# Fitting a nanobody to the strands of a LytTR domain

How does a binder grip a surface where greasy side chains sit right beside charged ones? That is the problem posed by this HTH LytTR-type domain-containing protein from Bacillales. The site is mostly β-strand, mixing tyrosine, valine and isoleucine with glutamate, lysine and arginine, so covering its nonpolar parts risks stripping water from nearby charges.

The target: MIEQIKQNYISLIGLKEETTYSLIADDLYYIESVDSKTFIYDENHVYESNKKLYELEKLLESTHFIRISKNLIVNTMYVDHVRALFNGRFEATLTNGEKVIVNRHYAKSFKEKFLK

The starting nanobody: QVQLVESGGGLVQAGGSLRLSCAASGNIFRRKTWGWYRQTPGSQRELVATISIDLAFGAGNTNYVDSVKGRFTISGDNAKNTVYLQMSSLKPEDTAVYYCNLILYILGDDDKYDYWGQGTQVTVSS

Predicted starting complex, target first:
């Protein structure tokens, strides 16, 4: 007998090519604000959100997502390793090989979330 | 580390065509700007064309210096980590060393990595 466990999933709404998608947060790599528009990235695709970065940060506060700059929220589930840089910054390498910078202002909160 | 290798230069008569290629070795990020620059002896390096590739901005945005608009086309192939410059209706004034440039943008900061190729000679005879 297989025990079925009801799980709580956080989903975000993303728009791509006039199609609306329900995106499971645990599948997403990062969220970026560019020119007042918000973009959500999974491993291979990008979607536009109609929410501001701070609104998505709040929706994701119970997840592995953490703000790492004024314009970027990263999912620490997909951080493979980190490297210290000059001036109190970190370079994080994601599981897909992409690199992101954790700005000095956000470095403490990032370390607390990633290293705990 | 990224290394850039240009190819496709050579001697061509005015009115002719050439296609330059520049391939990057190593891991490169989704967010990047390719550029072609050219330089004649005694002059500063001149921008010829750029293409910015970022999924958030859709298809790559191109930019050209006025003197090549309508004659040159920049394009990219992300699968091959390669940029091309298709040059048509070549003029003797297009004679120069052409350099490939790659800017890799690091998300989360304004930092970037800037790479240059060794250059390939293009000579347009009249």
């Amino acid at each position: 007998m297989i025990e079925q466990i009801k799980q709580n999933y956080i989903s975000l709404i993303g728009l791509k090519e006039e199609t609306t998608y329900s995106l499971i947060a645990d599948d997403l790599y990062y969220i970026e604000s560019v020119d007042s528009k918000t973009f959500i990235y999974d491993e291979n695709h990008v979607y536009e959100s109609n929410k501001k970065l701070y609104e998505l940060e709040k929706l994701l506060e119970s997840t592995h997502f953490i703000r790492i700059s004024k314009n970027l929220i990263v999912n620490t589930m997909y951080v493979d390793h980190v490297r210290a840089l000059f001036n109190g910054r970190f370079e994080a390498t994601l599981t897909n090989g992409e690199k992101v910078i954790v700005n000095r202002h956000y470095a403490k909160s990032f370390k607390e979330k990633f290293l705990k | 580390q990224v290394q850039l290798v240009e190819s496709g230069g050579g001697l061509v008569q005015a009115g002719g065509s050439l296609r330059l290629s520049c391939a990057a070795s190593g891991n490169i990020f989704r967010r990047k700007t390719w550029g072609w620059y050219r330089q004649t002896p005694g002059s500063q390096r001149e921008l010829v064309a750029t293409i910015s590739i970022d999924l958030a901005f859709g298809a790559g945005n191109t930019n050209y210096v006025d003197s090549v608009k309508g004659r040159f086309t920049i394009s990219g192939d992300n699968a091959k980590n390669t940029v091309y410059l298709q040059m048509s209706s070549l003029k003797p004034e297009d004679t120069a060393v052409y350099y490939c440039n790659l800017i890799l943008y690091i998300l989360g900061d304004d930092d970037k990595y800037d790479y240059w190729g060794q250059g390939t000679q293009v000579t347009v005879s009249s």

Every structure and outcome here is a computed prediction, without experimental confirmation. Residues are numbered sequentially along each chain, not by an antibody scheme. Each round edits the current lead, meaning the best design so far.

## 1. Leucine 107 to tryptophan

In the binder's CDR3 loop, Leu107 rests against target Tyr30 and Val100 and forms a backbone hydrogen bond with Ile101. How does tryptophan look for binding? Poor: predicted binding deteriorates, and leucine stays. No reliable pose emerges, perhaps because the double ring is too bulky here.

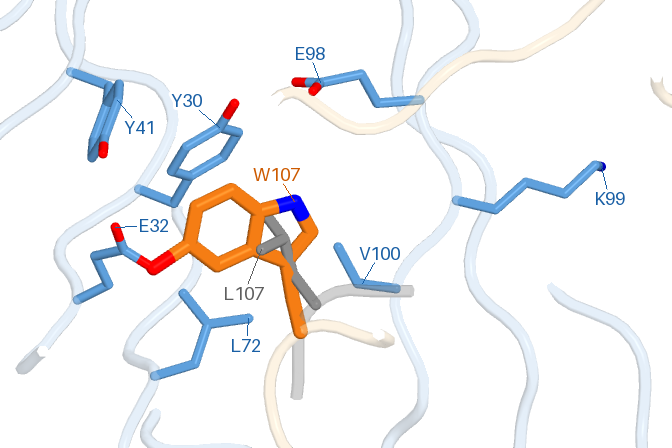
Leucine 107 to tryptophan near target Tyr30 and Val100, with the old side chain gray, the new one orange and target residues blue. Throughout, dashed lines are the polar contacts of just the one model drawn; only those that persist from model to model count as bonds in the text.

## 2. Leucine 55 to lysine

The binder's Leu55, in CDR2, only grazes target Val46. Would lysine be worth keeping? Yes, predicted binding improves, and this becomes the current lead.

Lys55 merely brushes target Asn44, which does not explain the gain. Elsewhere, binder Asn27 gains a hydrogen bond to the target's Gly97 backbone, binder Phe29 moves from target Lys99 to Gly97, and binder Ile106 picks up Lys99. The benefit may therefore be indirect.

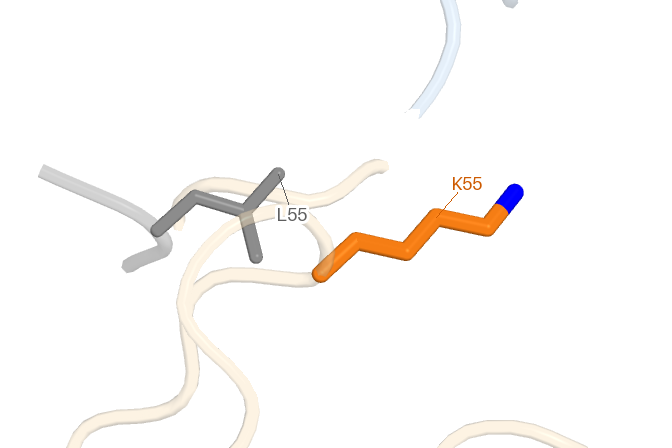
Leucine 55 to lysine, with the old binder laid onto the new pose and no target residue close enough to draw.

## 3. Isoleucine 106 to threonine

Ile106, in CDR3, lies against target Lys99, Val100 and Ile101. Does threonine sacrifice binding strength? No, predicted strength improves, and the edit is carried forward.

Thr106 keeps Lys99 and Ile101 but releases Val100, while binder Leu107 gains contact with target Glu98. Threonine is β-branched like isoleucine but smaller, which may help the loop settle along the target strand.

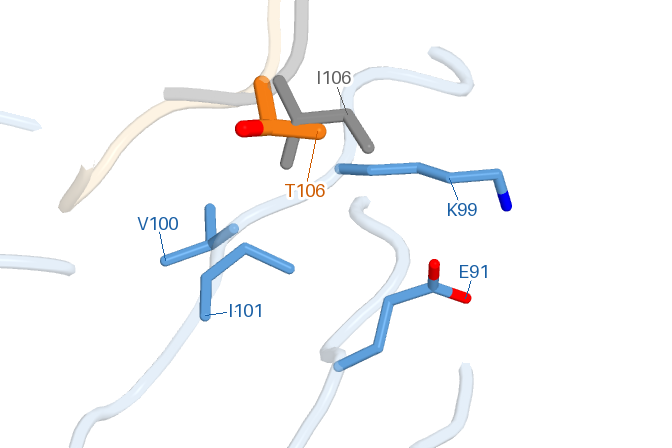
Isoleucine 106 to threonine beside target Lys99, Val100 and Ile101.

## 4. Arginine 30 to serine

Arg30, in CDR1, forms a salt bridge with target Glu98, leans on Tyr41, and hydrogen-bonds to Tyr30 and the Asp42 backbone. Does the serine variant bind more tightly than the current lead? No, modelled binding is weaker. Ser30 hydrogen-bonds only to Glu98 and is probably too short to reach the other partners.

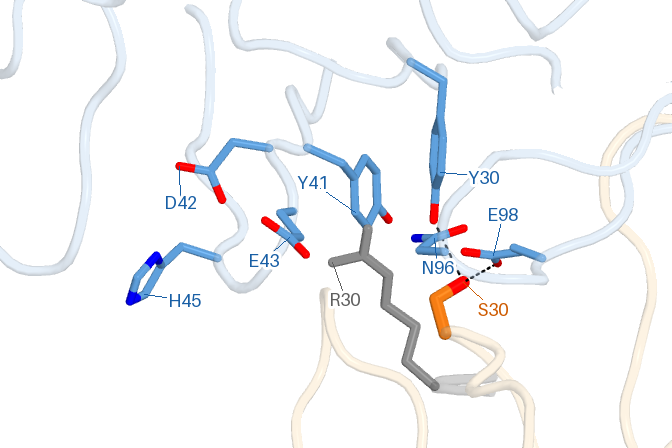
Arginine 30 to serine among target Tyr30, Tyr41, Asp42 and Glu98.

## 5. Phenylalanine 29 to arginine, leucine 107 to lysine

Binder Phe29 covers target Gly97 and Glu98. Binder Leu107 touches target Tyr30, Glu98 and Val100 and pairs its backbone with Lys99 and Ile101. Can a variant with positive charges at both positions out-bind the current lead? No, it is predicted to fall far short, with no dependable pose. Burying charge is a plausible cost, but neither edit can be singled out.

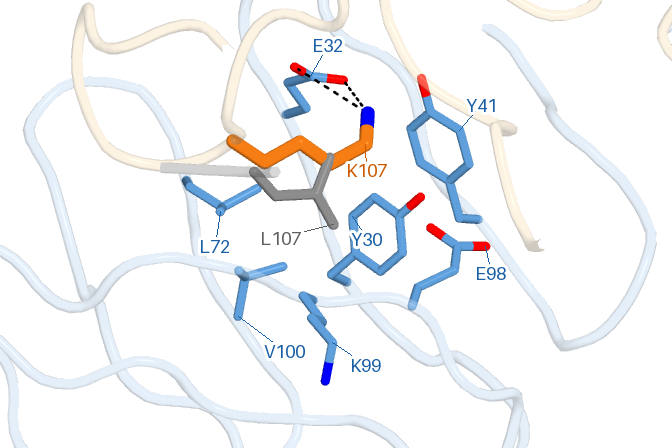
Leucine 107 to lysine near target Tyr30, Glu98 and Val100.

## 6. Phenylalanine 57 to isoleucine

Phe57, in CDR2, has no consistent target contact at this stage. How does isoleucine look? Unremarkable: predicted binding is about the same, so phenylalanine stays. Ile57 finds no lasting partner either, which likely explains the tie.

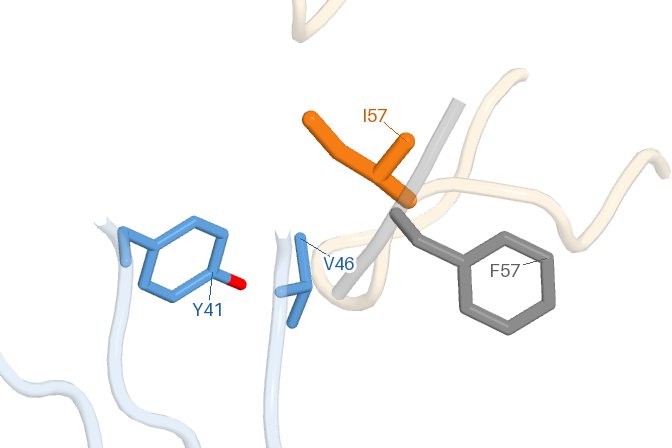
Phenylalanine 57 to isoleucine, with target Tyr41 and Val46.

## 7. Threonine 106 to aspartate

Binder Thr106 sits against target Lys99 and Ile101. If aspartate were adopted, would it be worth keeping? No, computed binding declines sharply, and the binder's placement becomes uncertain. Despite the nearby lysine, a carboxylate may be costly to bury against Ile101, and aspartate generally suits extended backbones poorly.

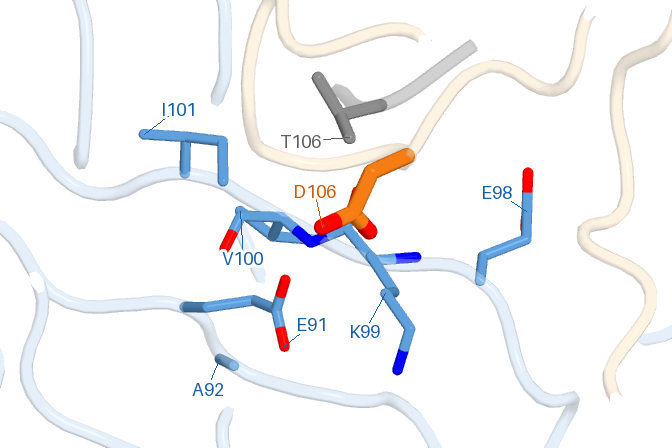
Threonine 106 to aspartate, laid onto the earlier design's pose near target Glu91, Lys99 and Ile101.

## 8. Phenylalanine 29 to leucine

The binder's Phe29 lies over target Gly97 and Glu98. Does leucine sacrifice strength? Yes, the predicted loss is large. Leu29 keeps only Glu98, and binder Leu107 loses its own contact with that residue. A flat ring may cover this stretch better than a branched chain does.

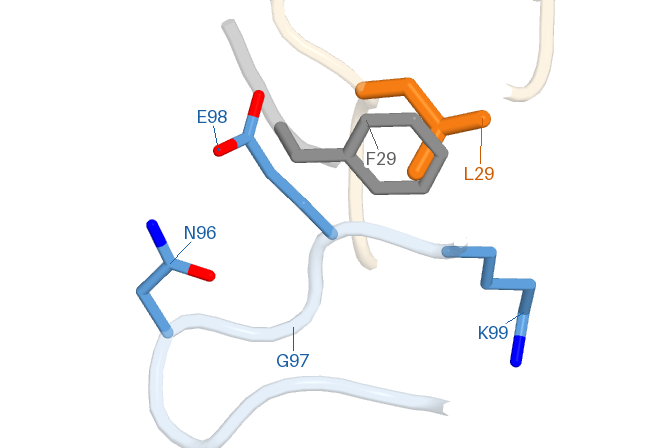
Phenylalanine 29 to leucine beside target Gly97, Glu98 and Lys99.

## 9. Threonine 106 to glycine

This edit removes the binder side chain that meets target Lys99 and Ile101. Does the variant bind more tightly? No, it is expected to bind far more weakly, and no trustworthy pose is found. Glycine probably gives up packing and loosens the loop, suggesting that small size alone was not threonine's advantage.

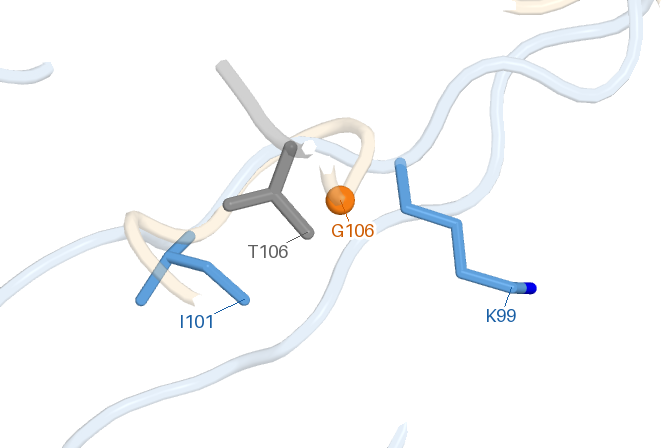
Threonine 106 to glycine, laid onto the earlier design's pose beside target Lys99 and Ile101.

## 10. Leucine 107 to phenylalanine, aspartate 111 to serine

Binder Leu107 contacts target Tyr30, Glu98 and Val100, while binder Asp111 forms a salt bridge with target Arg89 and touches Ile101. Can this double variant out-bind the current lead? No, it falls far short in the prediction.

Phe107 reaches target Tyr30, Glu32, Tyr41 and Leu72, but leaves Glu98 and Val100 and loses the backbone bond to Lys99. Ser111 hardly reaches Arg89 or Ile101. Weaker strand pairing, lost contacts at 111, or both could be responsible.

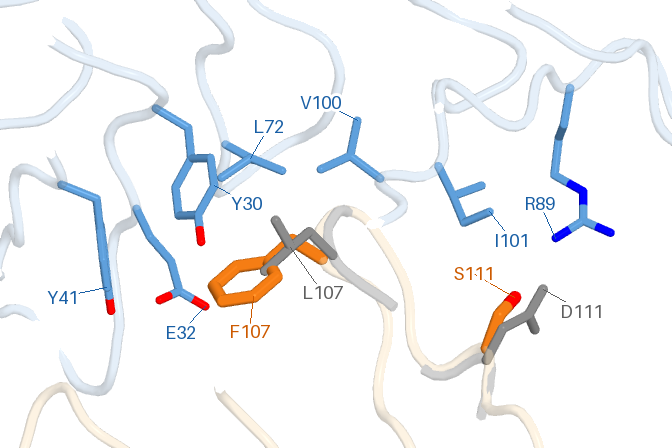
Leucine 107 to phenylalanine and aspartate 111 to serine, with target Tyr30, Tyr41, Arg89 and Ile101.

## 11. Alanine 56 to methionine, tyrosine 113 to lysine

Ala56, in CDR2, touches target Phe39 and Val46. Tyr113, in CDR3, hydrogen-bonds to target Glu91 and rests on Lys99. How does this pair of edits look? Very poor: predicted binding drops steeply, leaving no clear pose. Lysine might be repelled by Lys99, though this round alone cannot separate the edits.

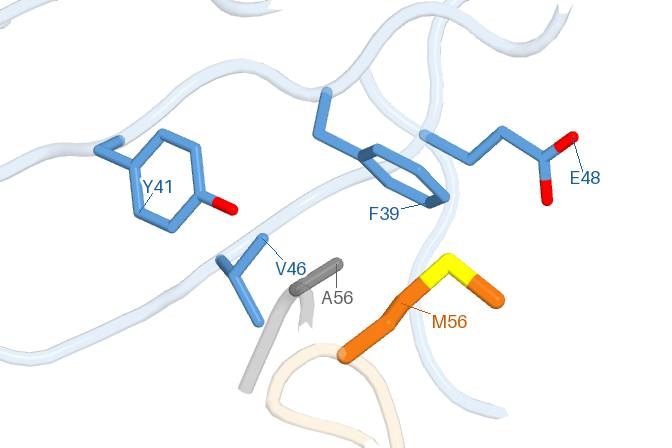
Alanine 56 to methionine near target Phe39, Tyr41 and Val46.

## 12. Aspartate 111 to glutamate

Binder Asp111 pairs with target Arg89 and touches Ile101. Would the longer acid be worth adopting? Not especially: computed binding barely changes, and the current lead stands. Glu111 makes the same contacts, so the extra length appears to be tolerated.

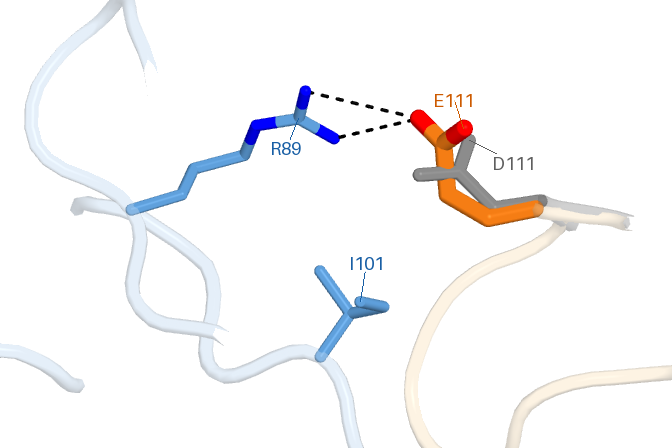
Aspartate 111 to glutamate beside target Arg89 and Ile101.

## 13. Phenylalanine 57 to isoleucine, threonine 106 to isoleucine

Binder Phe57 still lacks a steady partner, and Thr106 meets target Lys99 and Ile101. Do two isoleucines sacrifice strength? Yes, predicted binding weakens.

Ile57 remains unengaged, Ile106 regains target Val100, and binder Leu107 loses target Glu98, reversing round 3. Since the edit at 57 was neutral alone, position 106 is the likely cause.

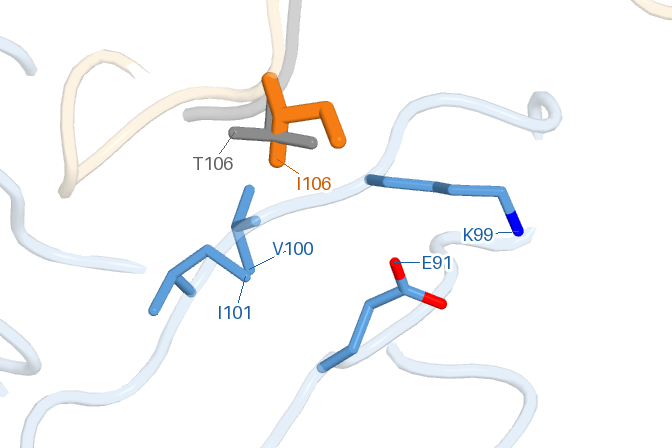
Threonine 106 to isoleucine beside target Lys99, Val100 and Ile101.

## 14. Alanine 56 to methionine, aspartate 111 to isoleucine

Binder Ala56 contacts target Phe39 and Val46, and binder Asp111 engages target Arg89 and Ile101. Can this greasier variant out-bind the current lead? Yes, it is predicted to, and both edits are kept.

Met56 spreads across target Tyr41, Asn44, His45 and Val46. Ile111 keeps Ile101 but gives up the salt bridge. Binder Arg30 rearranges, trading its bond to target Asp42 and its packing against Glu98 for a Glu32 salt bridge and hydrogen bonds to Tyr41 and Glu98. Binder Phe29 also leaves Glu98.

Broader packing may outweigh these losses, but neither edit was tried alone. Methionine's presence here does shift suspicion for round 11 toward binder Lys113.

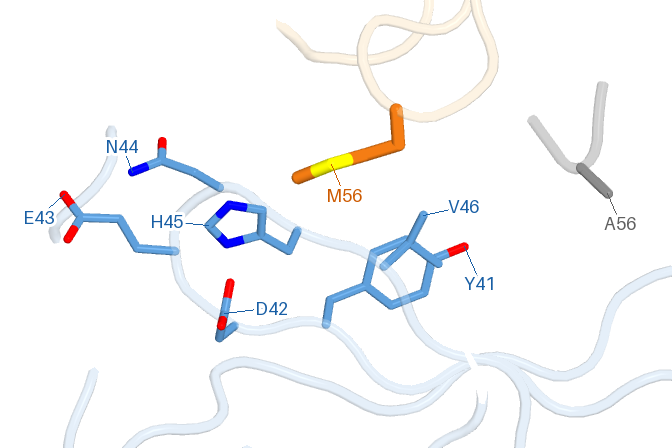
Alanine 56 to methionine near target Tyr41, Asn44, His45 and Val46, with the old binder laid onto the new pose.

## 15. Isoleucine 28 to histidine

Ile28, in CDR1, makes no persistent target contact. Can the histidine variant beat the current lead? No, its modelled binding falls short. His28 touches target Asn96, but binder Asn27 loses its hold on target Gly97, and binder Leu107 loses target Glu98. The new contact seems to displace more useful ones.

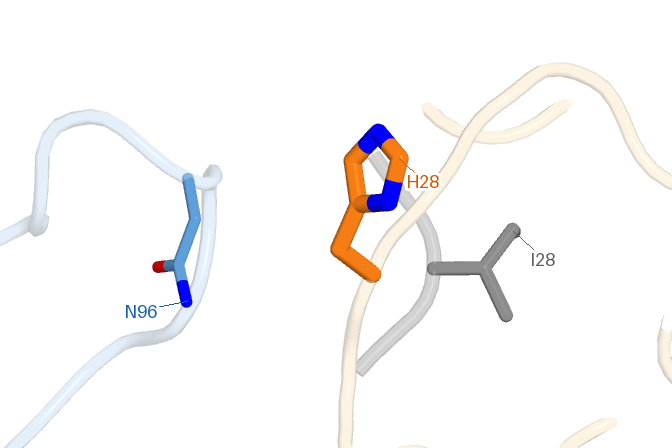
Isoleucine 28 to histidine near target Asn96, with the old binder laid onto the new pose.

## 16. Arginine 30 to serine

Binder Arg30 now links target Tyr30, Glu32, Tyr41 and Glu98. How does serine look in this setting? Very poor: predicted binding deteriorates greatly.

Ser30 again bonds only to Glu98, and binder Met56 loses target Tyr41, Asn44 and His45. New contacts from binder Arg31 to target Glu32, and from binder Lys55 to target Glu43 and Asn44, do not compensate. Arginine may also help position Met56, which would explain a larger loss than in round 4.

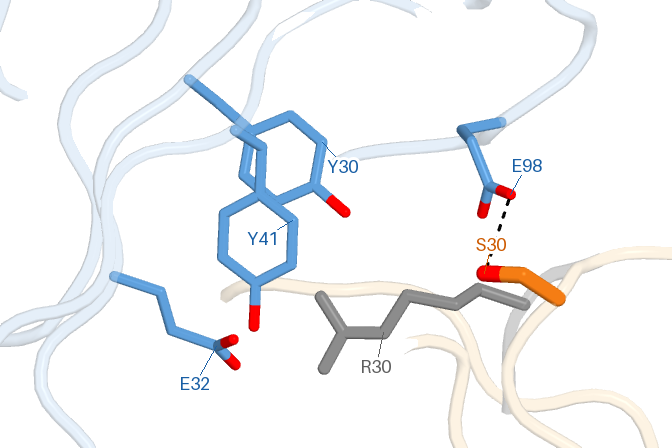
Arginine 30 to serine among target Tyr30, Glu32, Tyr41 and Glu98.

## 17. Leucine 107 to lysine, tyrosine 113 to glutamate

Binder Leu107 still nestles against target Tyr30, Glu98 and Val100, while binder Tyr113 hydrogen-bonds to target Arg83 and Glu91. Would these two charges be worth keeping? No, expected binding declines sharply, with no credible pose. Lysine against Val100 and glutamate beside Glu91 could each be unfavorable.

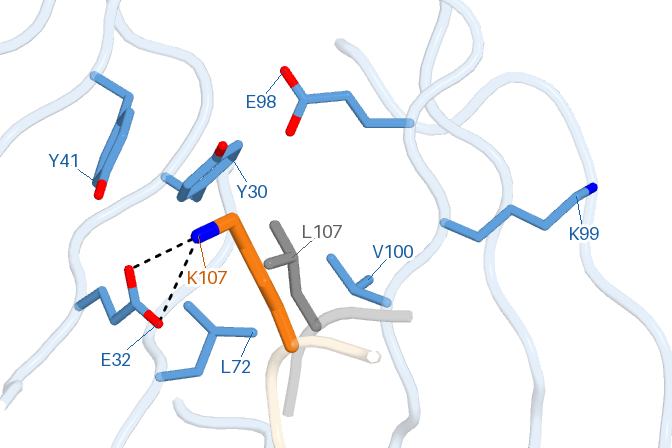
Leucine 107 to lysine near target Tyr30, Glu98 and Val100.

## What this target wants

The best design comes from round 14 and carries leucine 55 to lysine, alanine 56 to methionine, isoleucine 106 to threonine and aspartate 111 to isoleucine. It is predicted to bind far better than the start, with moderate confidence in the modelled interface.

Its sequence: QVQLVESGGGLVQAGGSLRLSCAASGNIFRRKTWGWYRQTPGSQRELVATISIDKMFGAGNTNYVDSVKGRFTISGDNAKNTVYLQMSSLKPEDTAVYYCNLILYTLGDDIKYDYWGQGTQVTVSS

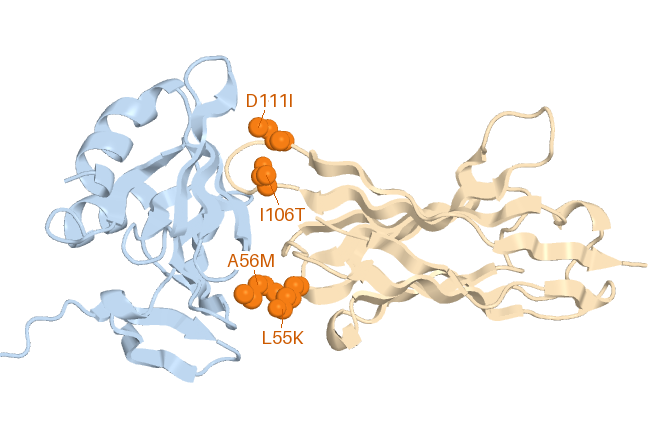
The final complex, with the target pale blue, the binder pale orange and the changed side chains as orange spheres.

The predictions favor a CDR3 that pairs its backbone with target Lys99 and Ile101, using a small, branched threonine at 106 and a leucine at 107. Nearby, binder Tyr113 hydrogen-bonds to target Arg83 and Glu91, and binder Asp109, never edited, keeps a salt bridge to target Arg89.

In CDR1, they favor an aromatic ring at 29 and a long, positive arginine at 30 that reaches target Glu32 and the neighboring tyrosines. Nonpolar Met56 and Ile111 in the binder are favored as a pair, and Lys55 helps for unclear reasons. Binder Phe57, replaceable earlier, ends up against target Phe39, Tyr41 and Val46.

The same predictions argue against aspartate or glycine at 106 and against trimming 29 or 30. They also disfavor bulkier or charged residues at 107 and charges at 113, although most of that evidence comes from paired edits.